The target is a NIPSNAP domain-containing protein from Nitrobacteraceae, possibly just one domain of it.

Target sequence: MQQIFIELYNYRPAWAERSEGERTEFARTIAEAVKGLKSAGVDVIAYGMNSPATDCRAPYDFFCVYRVPNAEFQREFERQVAASGWYDYFEQVNVSGDAEDFEAVLLGNARMVLPGSS

Starting minibinder: EDDDDDDDFIVRFKLLIFLFELRLILFALGSYIKKGKDREVDRLEKEFDRIERTFYSIGSDSSFDKKIEKLKEELDEIFRAYRRSRRRFRRRR

A model of the two together, with the target as the first chain:
């Protein structure tokens, strides 16, 4: 089943300490790599800055929403992000799950059944 | 201070991002490969390891970007060929 994968980020001091030129080259390299992952079934649904006006705002500066082909790919994606050194420069939390029908999820909430519950 | 630290940062990140992309493409390709094609995956994994060692020893080699682009094109072509083959098999089944 396709997975929705959400990354929320803050800049770490190590990122701020790089020059704007270095950060720009890094960003362009990342963008090319993400474009290359389309052939592997990665779809970038959204990338954006987290609005300061959003109610119940997550304490993160920016975000990405991916759709990826399956859970095994999702776990490998997560492993490869960690191996890339990304976390030295960005504080991050993740949300991931099956791309389910919204009515099924809402009805599941009524039953309070969570992934991994026995 | 020494500008070599800035060049080392960029080279290291380019390597790590390159490996990020290629390893994920290879993982997806492995998901499409039938049982018995492990040799092709093993060959590519060894090539990625060799590239990683080369990047760390050479750094800012002017031929480096061309080598990366060739491997990306090779992986993309292989991946597209397997996707086309997989669609035909699904239609028959």
């Amino acid at each position: 089943m396709q997975q929705i994968f959400i990354e929320l980020y803050n800049y770490r001091p190590a990122w701020a300490e790089r020059s704007e030129g270095e950060r720009t080259e890094f960003a362009r390299t990342i963008a090319e790599a993400v474009k290359g992952l389309k052939s592997a079934g990665v779809d970038v649904i959204a990338y954006g800055m987290n609005s300061p006006a959003t109610d119940c705002r997550a304490p993160y500066d920016f975000f990405c929403v991916y759709r990826v082909p399956n859970a095994e790919f999702q776990r490998e994606f997560e492993r490869q992000v960690a191996a890339s050194g990304w976390y030295d420069y960005f504080e991050q939390v993740n949300v991931s799950g099956d791309a389910e029908d919204f009515e099924a999820v809402l009805l599941g909430n009524a039953r309070m059944v969570l992934p991994g519950s026995s | 201070e020494d500008d070599d630290d800035d060049d080392d940062f960029i080279v290291r990140f380019k390597l790590l991002i390159f490996l990020f992309e290629l390893r994920l493409i290879l993982f997806a390709l492995g998901s499409y490969i039938k049982k018995g094609k492990d040799r092709e995956v093993d060959r590519l994994e060894k090539e990625f390891d060799r590239i990683e060692r080369t990047f760390y020893s050479i750094g800012s080699d002017s031929s480096f970007d061309k080598k990366i682009e060739k491997l990306k094109e090779e992986l993309d072509e292989i991946f597209r060929a397997y996707r086309r083959s997989r669609r035909r098999f699904r239609r028959r089944r």

Every structure here, and every gain, loss or tie, is a computational estimate rather than a measurement.

Round 1 swaps the binder's serine 31 to glutamine. The way I see it, this is a large predicted gain for binding. Ser31, on the first helix, has no steady partner, whereas Gln31 hydrogen bonds to target Asn70, plausibly because its longer side chain can reach that loop. Binder Ile25 also picks up target Leu37, and binder Leu44 settles against target Ser39 and Ala40, while binder Phe79 leaves Ser39. This design becomes the reference.

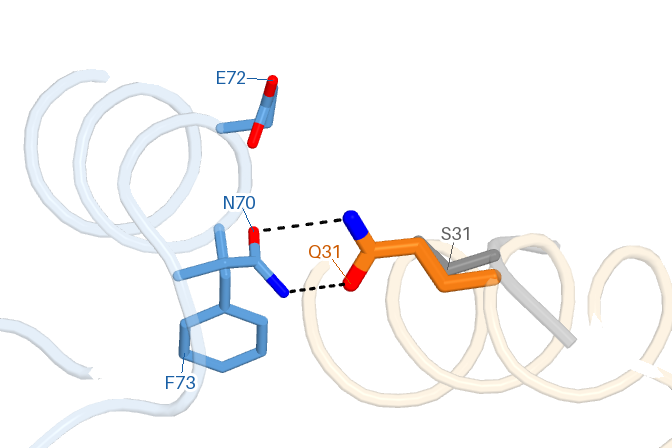
Serine 31 to glutamine beside target Asn70, Glu72 and Phe73, with the old side chain gray, the new one orange and target residues blue. These views use one predicted model apiece and draw its polar contacts as dashes; the description keeps to bonds found in a majority of the models.

Round 2 swaps glutamate 21 to leucine and arginine 23 to glutamate. With these, predicted affinity will probably stay put. Leu21 keeps target Ala33 but gives up Leu37. Glu23 still lies against target Gln80, now with a like charge, target Glu76, nearby. Binder Tyr32 gains hydrogen bonds to the target backbone at Ser39 and Gly41, so gains and losses may cancel. Neither swap is kept.

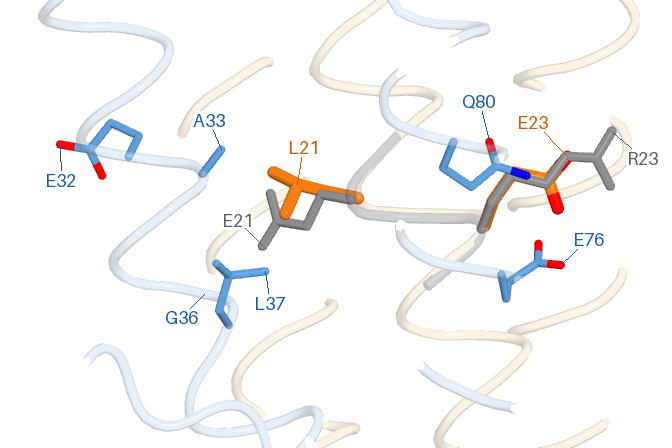
Glutamate 21 to leucine and arginine 23 to glutamate, with target Ala33, Leu37, Glu76 and Gln80.

Round 3 swaps phenylalanine 9 to tryptophan. I'd call this a heavy loser for predicted binding. Phe9 sits against target Arg18, Phe26 and Tyr89. Trp9 trades Phe26 for Glu22 and adds a hydrogen bond to Tyr89. My inference is that the bigger ring fits less well, and the new bond cannot repay the lost aromatic contact.

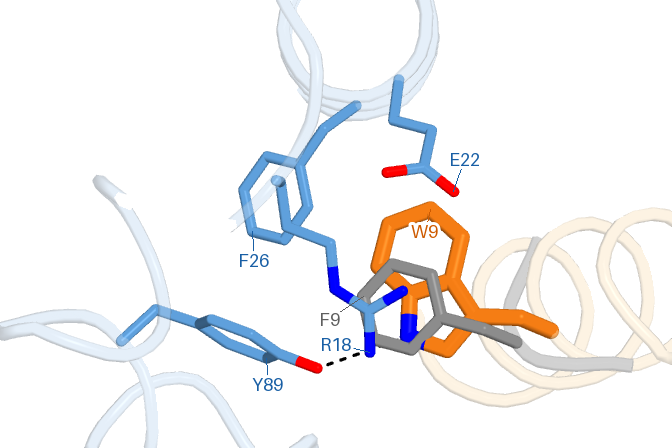
Phenylalanine 9 to tryptophan among target Arg18, Glu22, Phe26 and Tyr89.

Round 4 swaps leucine 16 to phenylalanine and phenylalanine 27 to tyrosine. Summary for the pair: a major predicted setback. In the reference, Leu16 touches target Ser84, and Phe27 rests on target Glu72, Phe73 and Glu76. The variant cannot be placed reliably on the target, so there are no new contacts to read. Both swaps add bulk, but this round cannot divide the blame.

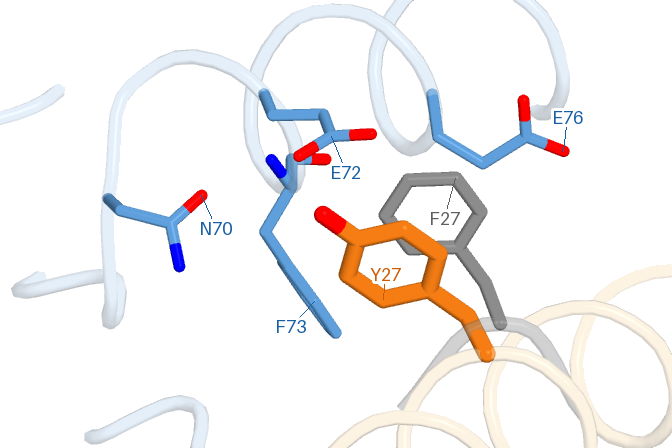
Phenylalanine 27 to tyrosine near target Asn70, Glu72, Phe73 and Glu76.

Round 5 swaps phenylalanine 27 to histidine. This variant is predicted to engage the target far less strongly than the reference does. His27 keeps target Glu72, Phe73 and Glu76 as neighbours, and binder Gln31 adds a hydrogen bond to Glu72. A smaller, more polar ring probably covers Phe73 less well. Further along, binder Glu21 and Ile25 lose target Leu37, and binder Leu44 loses target Ser39.

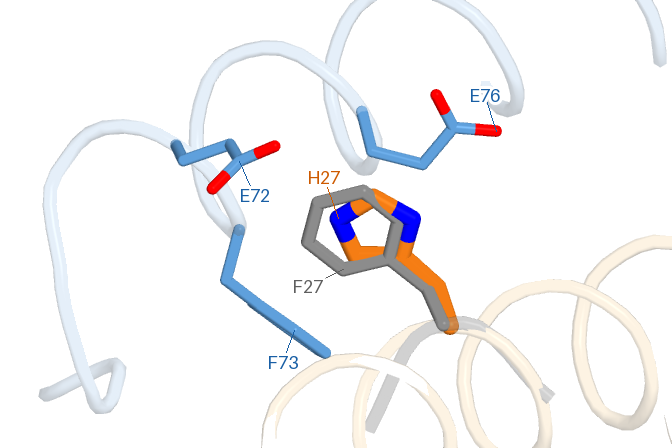
Phenylalanine 27 to histidine against target Glu72, Phe73 and Glu76.

Round 6 swaps alanine 28 to phenylalanine and glutamate 47 to histidine. To my eye, this is a large loss for modelled binding. Ala28 tucks against target Ala40 and Phe73, while Glu47, on the second helix, meets target Gly36. No trustworthy binding arrangement emerges for the variant. I suspect a ring cannot fit where the methyl group sits, though neither swap is tested alone.

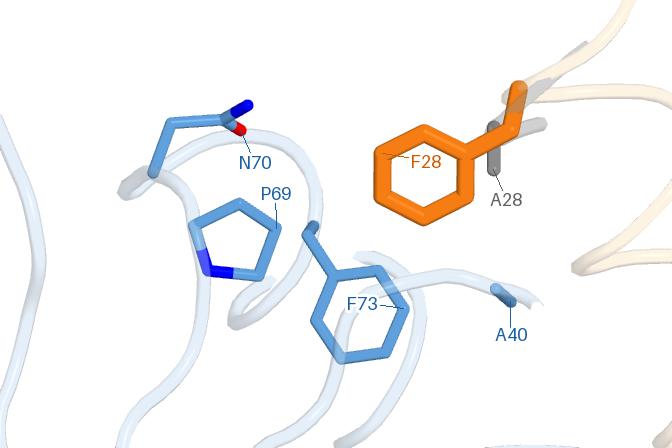
Alanine 28 to phenylalanine near target Ala40, Pro69, Asn70 and Phe73.

Round 7 swaps aspartate 6 to phenylalanine and isoleucine 58 to glycine. With this pair, expect affinity to decrease. Asp6 forms a salt bridge with target Arg18, despite lying near target Glu22. Phe6 instead nestles among target Trp15, Arg18, Glu22, Phe26 and Tyr89, but the binder shifts and its Lys14 loses a salt bridge to target Glu25. Position 58 has no stable target contact either way, yet glycine could loosen the second helix, so either swap may be responsible.

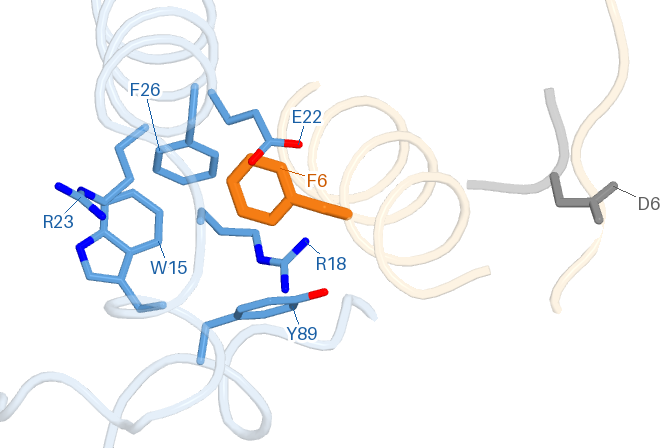
Aspartate 6 to phenylalanine near target Trp15, Arg18, Glu22, Phe26 and Tyr89, with the old binder overlaid on the new pose.

Round 8 swaps isoleucine 17 to leucine and leucine 44 to phenylalanine. I'd call the combination a big loser for predicted binding. Leu17 touches target Thr29 and Ile30 just as Ile17 does, but Phe44 gives up the hold Leu44 has on target Ser39 and Ala40. That is the more visible damage, although the change of shape at 17 could matter too.

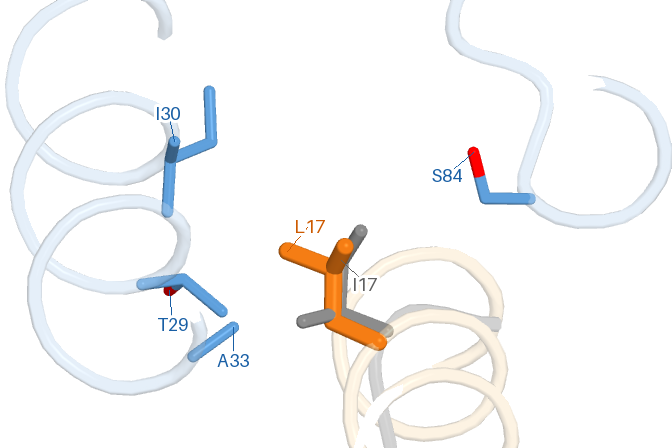
Isoleucine 17 to leucine near target Thr29, Ile30 and Ala33.

Round 9 swaps phenylalanine 20 to arginine and tyrosine 32 to phenylalanine. The computed verdict: a severe setback. Phe20 fills a largely hydrophobic patch formed by target Leu37, Phe77, Gln80 and Val81. Arg20 hydrogen bonds to Gln80 and lies along target Ala83 and Ser84, abandoning the greasy residues. Position 32 loses only a faint brush with target Ser39, Ala40 and Gly41, so the vacated patch is my main suspect.

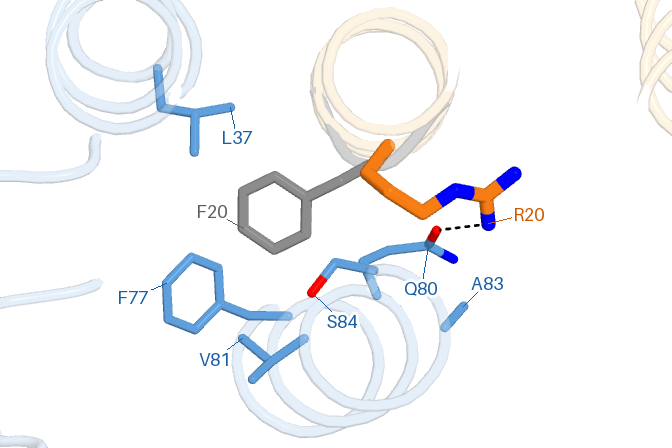
Phenylalanine 20 to arginine with target Leu37, Phe77, Gln80, Val81, Ala83 and Ser84.

Round 10 swaps leucine 16 to arginine. The variant is expected to bind less strongly than the reference. Either side chain touches target Ser84, so the added charge finds no new partner. Meanwhile binder Glu21 and Ile25 slip off target Leu37, and binder Leu44 off target Ser39. Perhaps compact leucine seats the helix better.

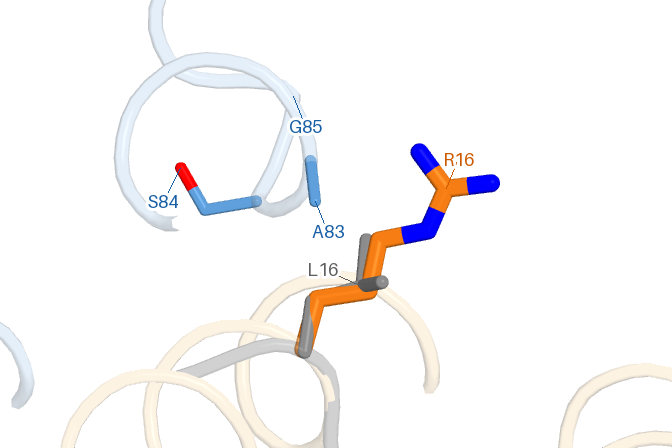
Leucine 16 to arginine beside target Ala83, Ser84 and Gly85.

Round 11 swaps leucine 16 to methionine. As I read it, this is a large predicted loss for binding. Met16 still meets target Ser84, and the same Leu37 and Ser39 contacts drop away. New ones appear, including a hydrogen bond from binder Tyr56 to the backbone of target Ala83. The contacts do not explain why methionine fares worse than arginine.

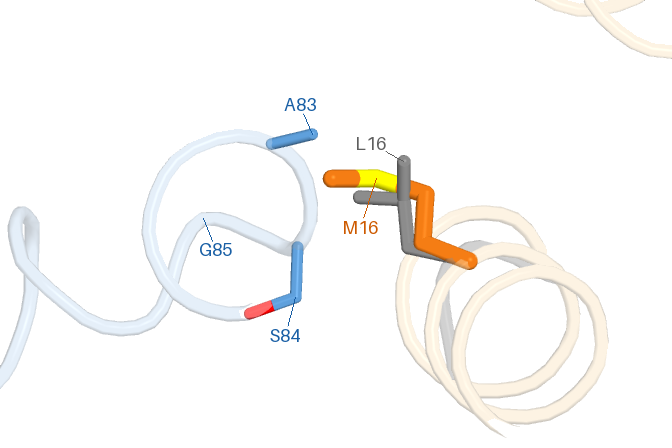
Leucine 16 to methionine beside target Ala83, Ser84 and Gly85.

Round 12 swaps leucine 16 to phenylalanine, this time alone. In that event, modelled affinity will probably fall sharply. Phe16 keeps target Ser84, but binder Leu24 loses target Leu37 and Gln80, and binder Ile25 also loses Leu37. This swap could therefore account for much of the loss in round 4. With all three replacements falling short, I infer that leucine's shape matters here beyond simple hydrophobicity.

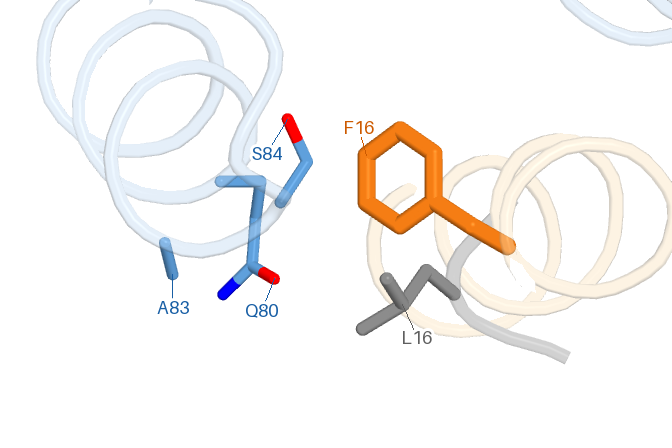
Leucine 16 to phenylalanine beside target Gln80, Ala83 and Ser84.

Round 13 swaps phenylalanine 13 to tyrosine and phenylalanine 27 to isoleucine. I'd call these a loser for predicted binding, by a wide margin. Phe13 lies on target Phe26, Thr29 and Ile30, and Phe27 covers target Phe73 and its neighbouring glutamates. The variant has no dependable placement. Losing the ring at 27 may hurt, as may the extra hydroxyl at 13, but the two cannot be separated.

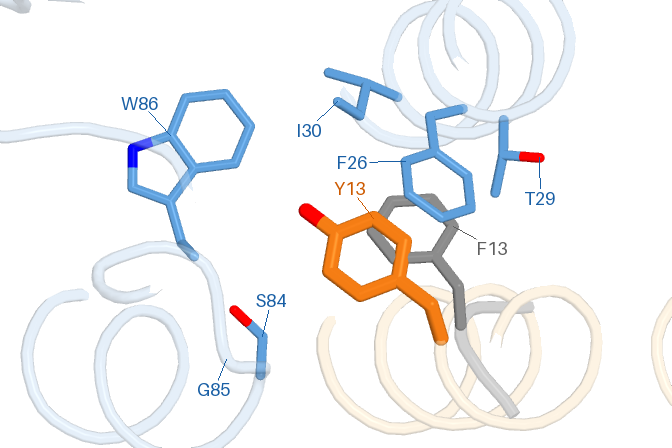
Phenylalanine 13 to tyrosine near target Phe26, Thr29, Ile30 and Trp86.

Round 14 swaps isoleucine 17 to threonine. In short: a large predicted setback. Thr17 keeps target Thr29 and Ile30, though binder Glu21 and Ile25 again lose target Leu37, and binder Leu44 loses target Ser39. Pressing a hydroxyl against hydrophobic Ile30 may be costly, since it sheds water without gaining a hydrogen bond to the target.

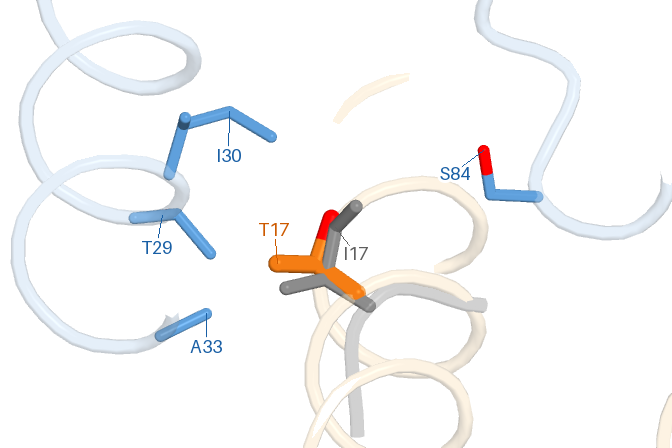
Isoleucine 17 to threonine near target Thr29, Ile30 and Ala33.

Round 15 swaps phenylalanine 13 to threonine and isoleucine 17 to alanine. This variant is predicted to engage the target more strongly than the reference does. Thr13 keeps target Phe26 and Thr29, Ala17 only grazes target Thr29 and Ala33, and both let go of Ile30. Binder Glu21 gains target Gly36, while the salt bridge from binder Lys14 to target Glu25 disappears, as does the Ile25 contact with target Leu37. The contacts offer no obvious explanation, though shrinking two side chains a turn apart might let the helix sit more comfortably. The pair carries forward as the new reference.

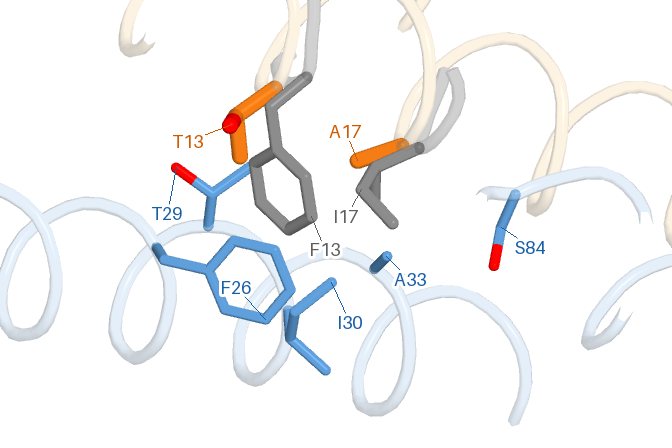
Phenylalanine 13 to threonine and isoleucine 17 to alanine, facing target Phe26, Thr29, Ile30 and Ala33.

Round 16 swaps aspartate 6 to glutamate. The way I see it, this is a large loss for predicted binding. In the new reference, Asp6 is already near target Glu22, and the longer Glu6 comes into direct contact with it, which likely sharpens the repulsion. Binder Glu21 also loses target Leu37, and binder Leu44 loses target Ser39 and Ala40. Aspartate stays.

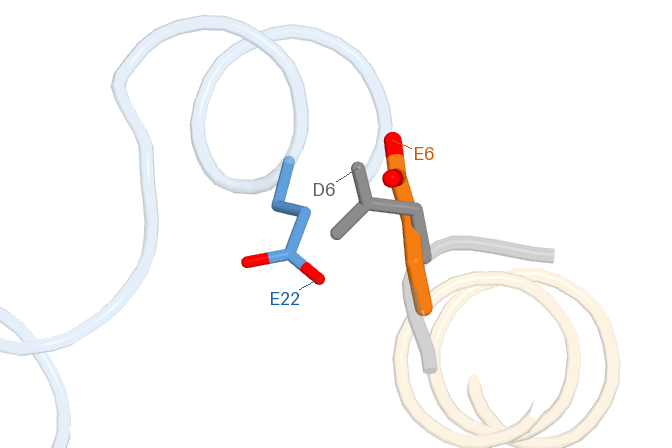
Aspartate 6 to glutamate next to target Glu22.

The best design overall is the one from round 15, carrying serine 31 to glutamine, phenylalanine 13 to threonine and isoleucine 17 to alanine. It is predicted to bind far better than the start, with a confidently modelled interface.

Final sequence: EDDDDDDDFIVRTKLLAFLFELRLILFALGQYIKKGKDREVDRLEKEFDRIERTFYSIGSDSSFDKKIEKLKEELDEIFRAYRRSRRRFRRRR

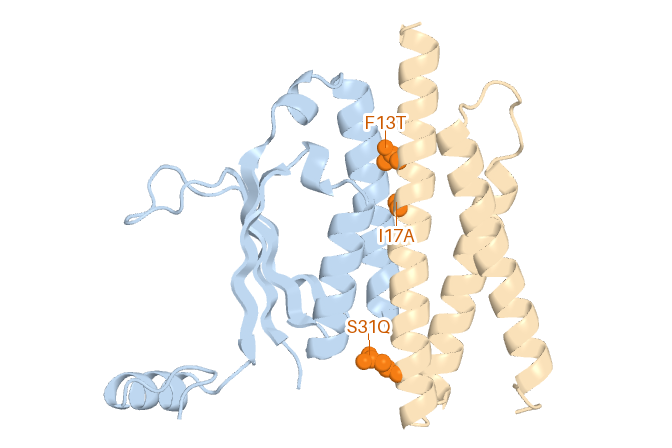
The whole final complex, with the target pale blue, the binder pale orange and side chains that differ from the start as orange spheres.

For this target, the predictions favor a hydrophobic stripe along the binder's first helix. Phe9 meets target Phe26 and Tyr89, Phe20 and Leu24 cover the patch around target Leu37 and Phe77, and Phe27 and little Ala28 sit on target Phe73. They also favor leucine at 16 against target Ser84, and glutamine at 31, which in the final model hydrogen bonds to target Asn70 and Glu72. Positions 13 and 17 do best as a small pair facing target Thr29, with neither credited alone. On the second helix, Leu44 supports the interface at target Ser39 and Ala40.

The models argue against a larger ring at 9, histidine at 27, threonine alone at 17, any tested replacement for Leu16, and a longer acid at 6 beside target Glu22. Charge at 20 and bulk at 28 or 44 also look risky, though that evidence comes only from paired swaps.